Q: How can a nanobody grip a surface of helices and loops that mixes greasy side chains with charged ones? Burying the former pays, while taking water from the latter costs energy unless they find partners.

The target is a HEAT repeat domain-containing protein, or possibly one domain of it: MSGPDIPLQAFAALLHSDNVATVCRALNMYQVAASYTRLSGGNPLEPLGGEVRLVAREILSRPPVEADEEIRAGFDHLSALNVLTSLAEPEDAELIARVLESTEDEQIRAVATLAAAAVRNQ

The starting nanobody is: EVQLVESGGGLVQPGRSLTLSCAASGFTFSNAIEGWYRQAPGKQRELVAAIDLLFSIYADSVKGRFTISRDNAKNSIYLQMNSLRPEDTALYYCAAQSLLDSFIFYWGQGTQVTVSS

Modelled complex:
Amino acid sequence: MSGPDIPLQAFAALLHSDNVATVCRALNMYQVAASYTRLSGGNPLEPLGGEVRLVAREILSRPPVEADEEIRAGFDHLSALNVLTSLAEPEDAELIARVLESTEDEQIRAVATLAAAAVRNQ
Amino acid sequence: EVQLVESGGGLVQPGRSLTLSCAASGFTFSNAIEGWYRQAPGKQRELVAAIDLLFSIYADSVKGRFTISRDNAKNSIYLQMNSLRPEDTALYYCAAQSLLDSFIFYWGQGTQVTVSS
């Protein structure tokens, strides 16, 4: 089964979906596109990086989601922190630190630690 | 143990086609983002295409020529490469990232594609 090549405008609409699983899939595809793109044809989703970062910040400002049949508990926070490992700016440090201080989820703690390190290495 | 094994590479003339395959074991694609990456000599690895359940993305240099697809029953992904050009010459890697687990990337060993007269 092949999926269609998604236009940037359609991808942006996924970031603002009312379905949290859809938003999380979009965030994680952005991170896949961002990986290993420095010297080649670039990240095909790069024009949306600012929007992705703002969506990630909004997610981290709310409590993590409960599990449902599509996603594990906290998958939204995991997905938001994942993109921030590539996109974080210095002003994101406080928000990431608040997540580190409040989480009891070991996977969220691990990814938040990576995101915090990415901010510090800027 | 997670393994990704690529096959289907070879030497082909410009303008011809190849299909690459990637079979997974110890890992189920249905909860992952999978992709194809390539690395030419002296260059860093670059994204070629990635796929999840609903859609795919492509590097601009391959749009319209390459198609990524997934067969969950065979636990495999494919890359159909049409209208090959000499600049497509590279070692092609299959990769997968689990969405449910630590976001670890798993890599295959690569299959060589050489496009030359």
């Amino acid at each position: 089964m092949s999926g269609p090549d998604i236009p940037l405008q359609a991808f942006a609409a996924l970031l603002h979906s009312d379905n949290v699983a859809t938003v999380c899939r979009a965030l994680n595809m952005y991170q896949v596109a961002a990986s290993y793109t420095r010297l080649s044809g670039g990240n095909p989703l790069e024009p949306l990086g600012g929007e992705v970062r703002l969506v990630a910040r909004e997610i981290l400002s709310r409590p993590p989601v409960e599990a449902d049949e599509e996603i594990r508990a906290g998958f939204d926070h995991l997905s938001a922190l994942n993109v921030l490992t590539s996109l974080a700016e210095p002003e994101d440090a406080e928000l990431i630190a608040r997540v580190l201080e409040s989480t009891e989820d070991e996977q969220i703690r691990a990814v938040a630690t990576l995101a915090a390190a990415a901010v510090r290495n800027q | 143990e997670v393994q990704l094994v690529e096959s289907g590479g070879g030497l082909v003339q410009p303008g011809r086609s190849l299909t690459l395959s990637c079979a997974a074991s110890g890992f189920t694609f249905s909860n992952a983002i999978e992709g194809w990456y390539r690395q030419a000599p002296g260059k860093q690895r670059e994204l070629v295409a990635a796929i999840d359940l609903l859609f795919s993305i492509y590097a601009d240099s391959v749009k319209g020529r390459f198609t990524i697809s997934r067969d969950n029953a065979k636990n495999s992904i494919y890359l159909q490469m049409n209208s090959l050009r000499p600049e497509d010459t590279a070692l092609y890697y299959c990769a997968a990232q689990s969405l449910l687990d630590s976001f670890i990337f798993y890599w295959g060993q690569g299959t060589q594609v050489t496009v030359s007269s």

A: It has to match both shape and chemistry. Every structure and effect on binding here comes from a model's assessment of a predicted interface, not from measurement. Numbering runs sequentially along each chain, with no antibody scheme. Each candidate is compared with the template, the best design so far.

Q: Binder Asp52, in CDR2, rests against target Met29. What does Asp52Tyr do?

A: It is predicted to be strongly deleterious. The candidate has no reliable placement on the target, so its contacts are unknown. An aromatic ring may be too bulky here, or the charge may matter.

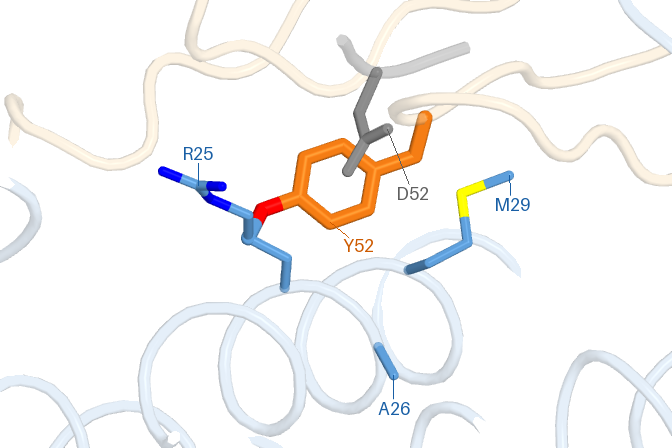
Asp52Tyr near target Arg25, Ala26 and Met29, with the old side chain gray, the new one orange and target residues blue. The close-ups each come from a single predicted structure, whose polar contacts are dashed; the text follows the consensus of the predictions, so the two can differ.

Q: Binder Ser56 hydrogen-bonds to the backbone of target Gly3, and its own backbone pairs with Pro4 and Ile6. What about Ser56Asp?

A: A large loss is predicted, with no trustworthy pose. A carboxylate plausibly sits poorly beside backbone carbonyls, where a hydroxyl can donate a hydrogen bond.

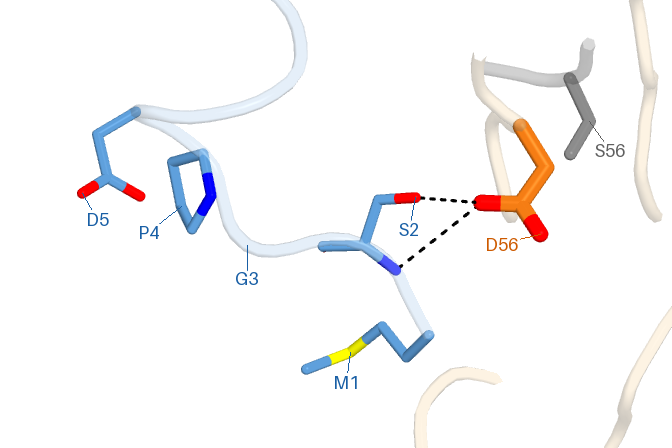
Ser56Asp beside the target's Met1 to Asp5 segment.

Q: In CDR1, Ile33 lies against target Asn28, Met29 and Val32. How does Ile33Ser fare?

A: The prediction is a large loss, and the binding geometry becomes uncertain. Small, polar serine probably cannot cover this partly hydrophobic stretch of helix.

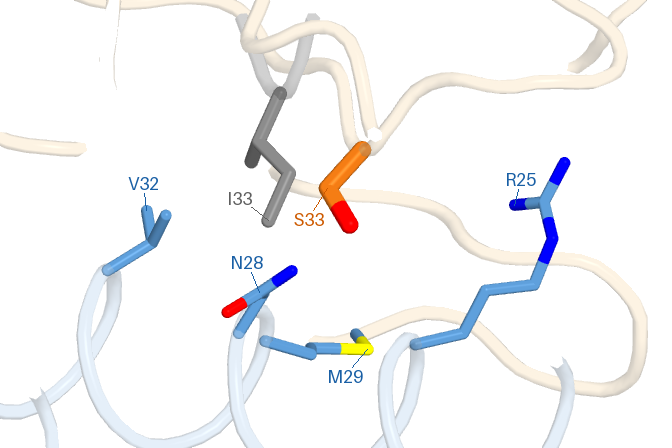
Ile33Ser with target Arg25, Asn28, Met29 and Val32.

Q: Ser102, in CDR3, only grazes target Gln107. And Ser102Leu?

A: It is predicted to be deleterious. No dependable pose emerges to explain why, though leucine might crowd the loop.

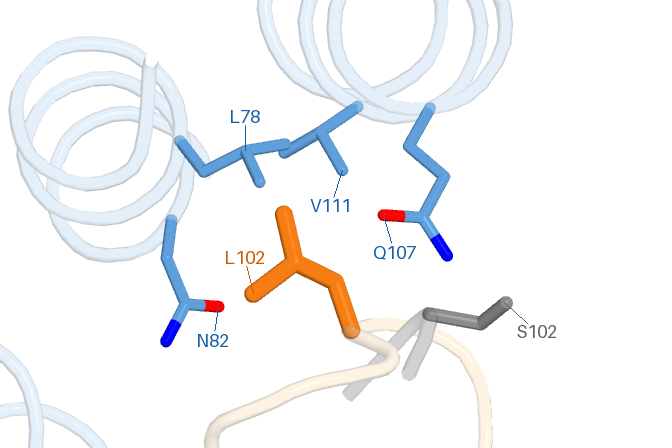
Ser102Leu laid onto the template's pose, near target Leu78, Asn82, Gln107 and Val111.

Q: Binder Phe55 nestles among target Ile6, Phe11, Leu14 and Met29. What follows from Phe55Tyr?

A: A predicted loss, without a clear placement. These neighbours are all nonpolar, so the added hydroxyl would likely be buried without a partner.

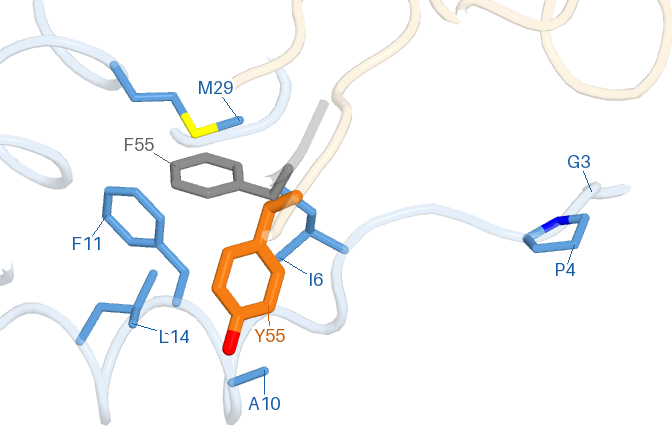
Phe55Tyr among target Ile6, Phe11, Leu14 and Met29.

Q: Binder Ala50 brushes target Met29 and Val32. What does Ala50Glu bring?

A: It brings a large predicted loss and leaves the complex poorly defined. Glutamate presumably pushes both bulk and charge into a small, greasy space.

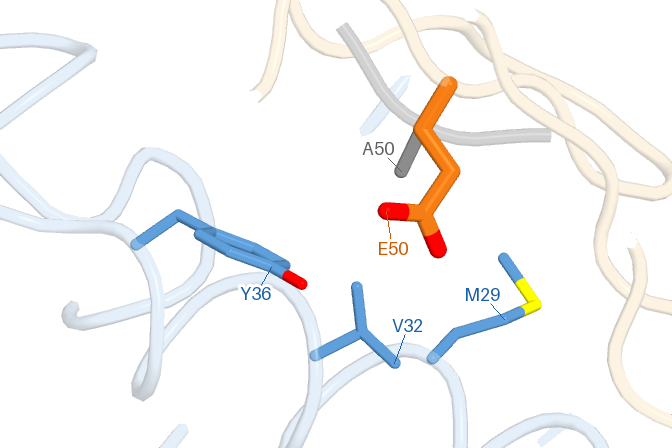
Ala50Glu with target Met29, Val32 and Tyr36.

Q: And Leu53Trp, where the binder's leucine just reaches target Arg25?

A: That mutation is predicted to be deleterious. The pose is too uncertain to read, but the indole may be too large to fit beside the helix.

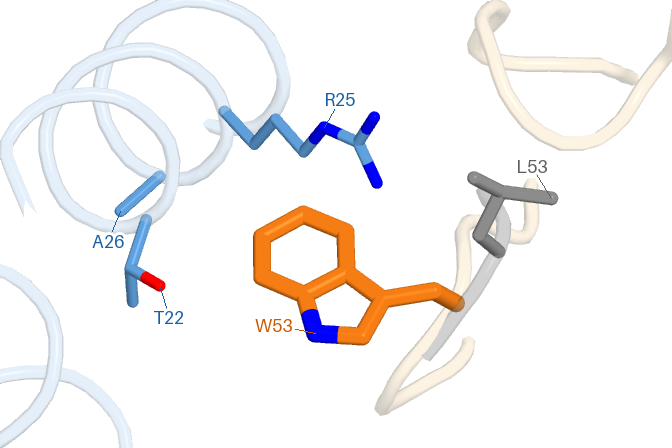
Leu53Trp near target Thr22, Arg25 and Ala26.

Q: Binder Ile57 contacts target Met29, Ala33 and Leu45. How does Ile57Met compare?

A: The predicted loss is large, and no convincing arrangement appears. Both residues are hydrophobic, which suggests that isoleucine's branched, less flexible shape matters.

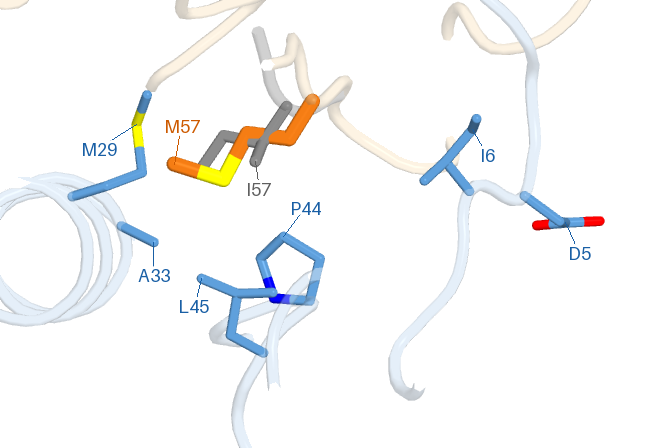
Ile57Met with target Met29, Ala33, Pro44 and Leu45.

Q: Asp101, in CDR3, makes marginal contact with target Gln107. What about Asp101Glu?

A: It is predicted to be beneficial, and this candidate becomes the template. Glu101 still only skims Gln107, while binder Leu47 gains a backbone-to-backbone hydrogen bond with target Tyr36. The local contacts do not explain the gain.

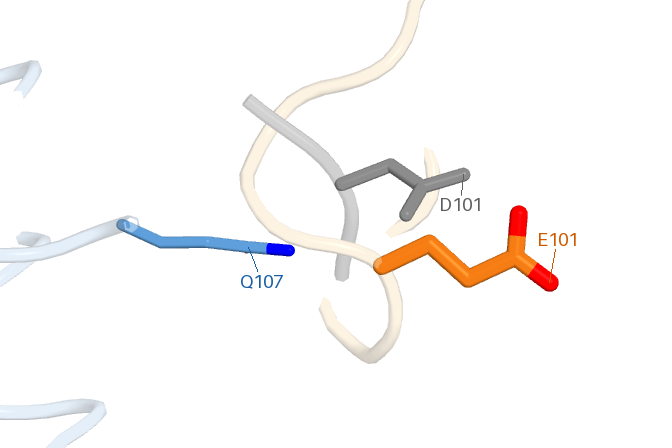
Asp101Glu beside target Gln107.

Q: Binder Leu54 lightly touches target Thr22. What happens with Leu54Asp?

A: A gain is predicted, so Asp54 joins Glu101 in the template. Asp54 only brushes target Pro4, but binder Asp52 trades its contact with target Met29 for a salt bridge to Arg25. Binder Leu53 also settles against that arginine, and binder Ile57 against target Pro44. A polar residue here may let CDR2 seat better.

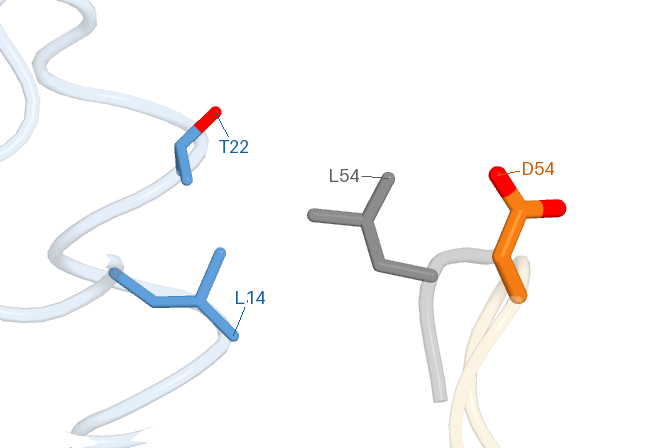
Leu54Asp with target Leu14 and Thr22.

Q: Ser98, in CDR3, has no consistent contact with the target. What does Ser98Leu do?

A: It gives a large predicted gain and is carried forward. Leu98 has no steady target partner either. However, binder Leu100 now meets target Ala21 and Ile71, and binder Leu47 shifts from target Ala33 to Thr37. Binder Ser56 loses its packing with target Gly3, and binder Ser102 its hydrogen bond to target Gln107. The benefit seems indirect, perhaps through the shape of CDR3.

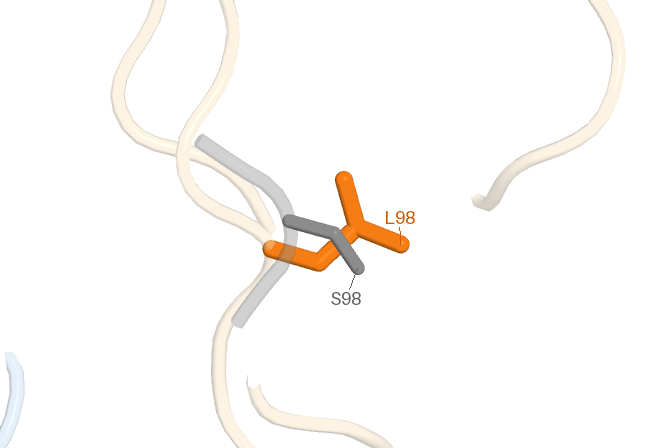
Ser98Leu, with no target residue close enough to be drawn.

Q: In this template, binder Ile33 still covers target Asn28, Met29 and Val32. How does Ile33Ser fare here?

A: Again it is predicted to be strongly deleterious. Ser33 keeps only a faint contact with Asn28. Binder Asn31, Ile57 and Leu99 lose their contacts with target Arg25, Pro44 and Phe75, respectively. New contacts from binder Gln97 to target Asn28 and binder Phe103 to target Ser79 apparently cannot replace the hydrophobic packing.

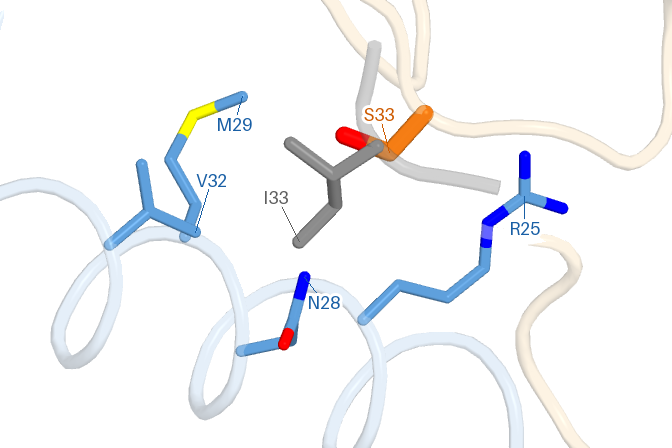
Ile33Ser beside target Arg25, Asn28, Met29 and Val32.

Q: And Ile33Val, starting from those same three contacts?

A: This too is a large predicted loss. Val33 holds target Met29 but not Asn28 or Val32. Binder Phe103 picks up target Asn28 and loses its backbone hydrogen bond to Gln107. Valine is just one carbon smaller, so isoleucine's full reach appears important.

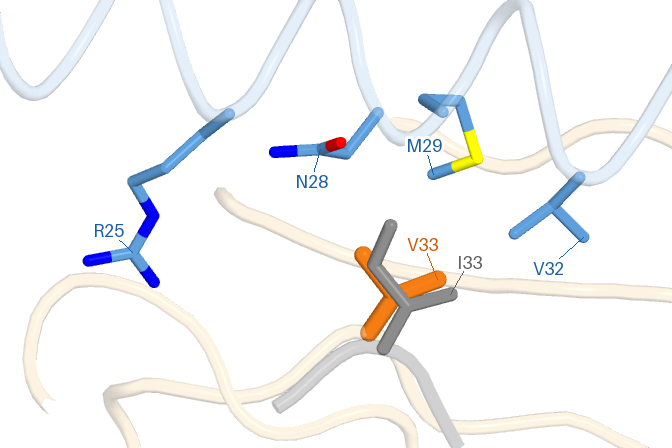
Ile33Val beside target Arg25, Asn28, Met29 and Val32.

Q: Binder Glu101 now sits at the fringe of target Glu70 and Arg72. What does the reversal, Glu101Asp, do?

A: It is predicted to be about neutral, and the template keeps Glu101. Aspartate makes the same light contacts. Glutamate's earlier advantage may depend on the surrounding sequence, which has since changed.

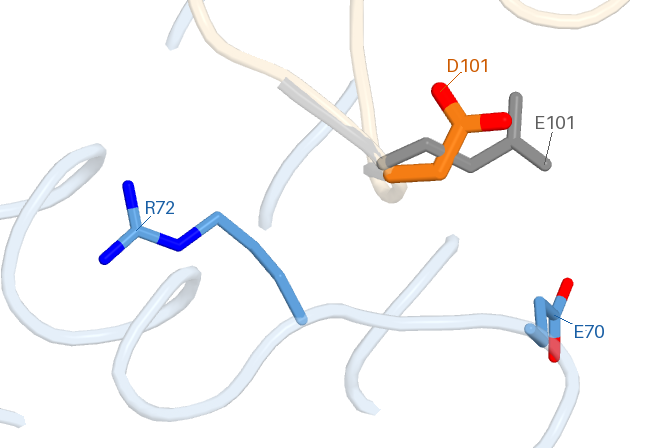
Glu101Asp with target Glu70 and Arg72.

Q: Binder Tyr58 skims target Asp5 and Pro44. What about Tyr58Lys?

A: Predicted binding is essentially unchanged, so Tyr58 stays. Lys58 leans on target Asp5 with no salt bridge evident, perhaps because water competes for both charges.

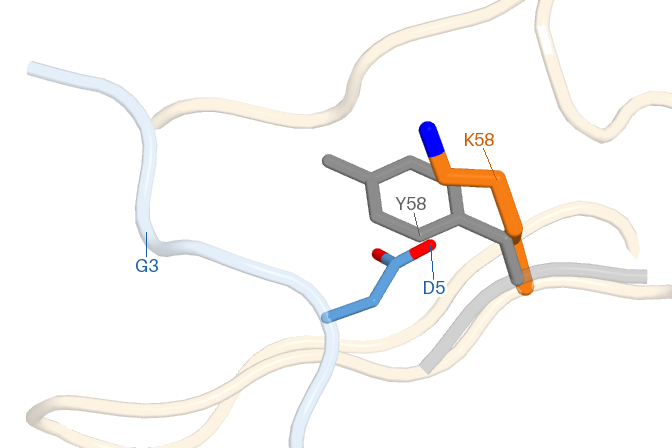
Tyr58Lys near target Gly3 and Asp5.

Q: Binder Leu53 now lies against target Arg25. What comes of Leu53Pro?

A: A large loss is predicted. Pro53 only grazes target Met1, which binder Phe29 also meets. Binder Asp54 gains a salt bridge to target Arg25, and binder Asp52 returns to target Met29. But binder Ser30 and Asn31 lose their hydrogen bonds to the arginine, and binder Ile57 leaves target Pro44. Proline's constrained backbone probably distorts the loop.

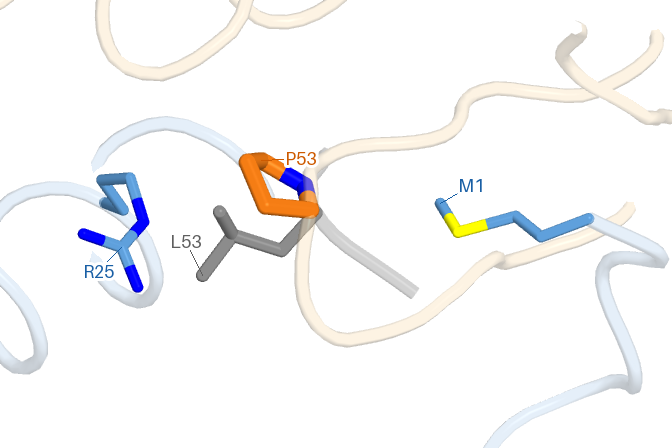
Leu53Pro with target Met1 and Arg25.

Q: Which design comes out best overall?

A: The template carrying Leu54Asp, Ser98Leu and Asp101Glu, which has a confidently modelled interface and a large predicted gain over the start.

Its sequence is: EVQLVESGGGLVQPGRSLTLSCAASGFTFSNAIEGWYRQAPGKQRELVAAIDLDFSIYADSVKGRFTISRDNAKNSIYLQMNSLRPEDTALYYCAAQLLLESFIFYWGQGTQVTVSS

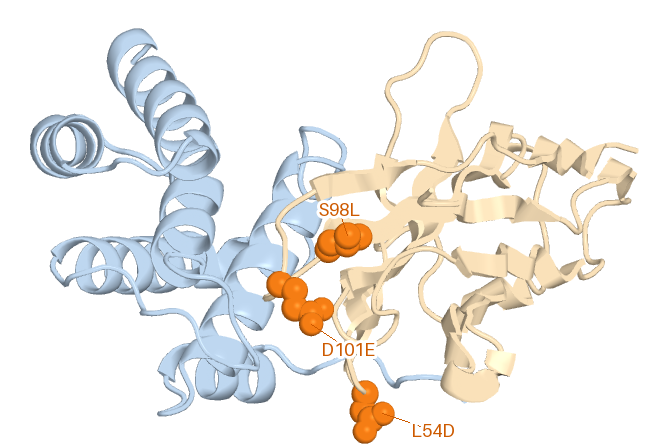
The whole final complex, with the target pale blue, the binder pale orange and side chains that differ from the start as orange spheres.

Q: What does this target want from a binder?

A: The predictions favor closely fitted nonpolar side chains around target Met29: isoleucine at binder positions 33 and 57, phenylalanine at 55 and a small alanine at 50. Target Arg25 takes a salt bridge from binder Asp52, hydrogen bonds from Ser30 and Asn31, and packing from Leu53. In CDR3, Leu99, Leu100 and Phe103 gather around target Phe75, while framework Tyr37, Leu47 and Trp107 meet target Tyr36, though no mutation tests these two groups.

Beyond the main contacts, the predictions favor aspartate at binder position 54 and leucine at 98, apparently for how they arrange the loops. In that setting, either acid serves at 101, and tyrosine or lysine at 58. They disfavor shrinking Ile33, swapping Ile57 for methionine, adding a hydroxyl at 55, placing acids at 50 or 56, adding bulk at 52, 53 or 102, and putting proline at 53.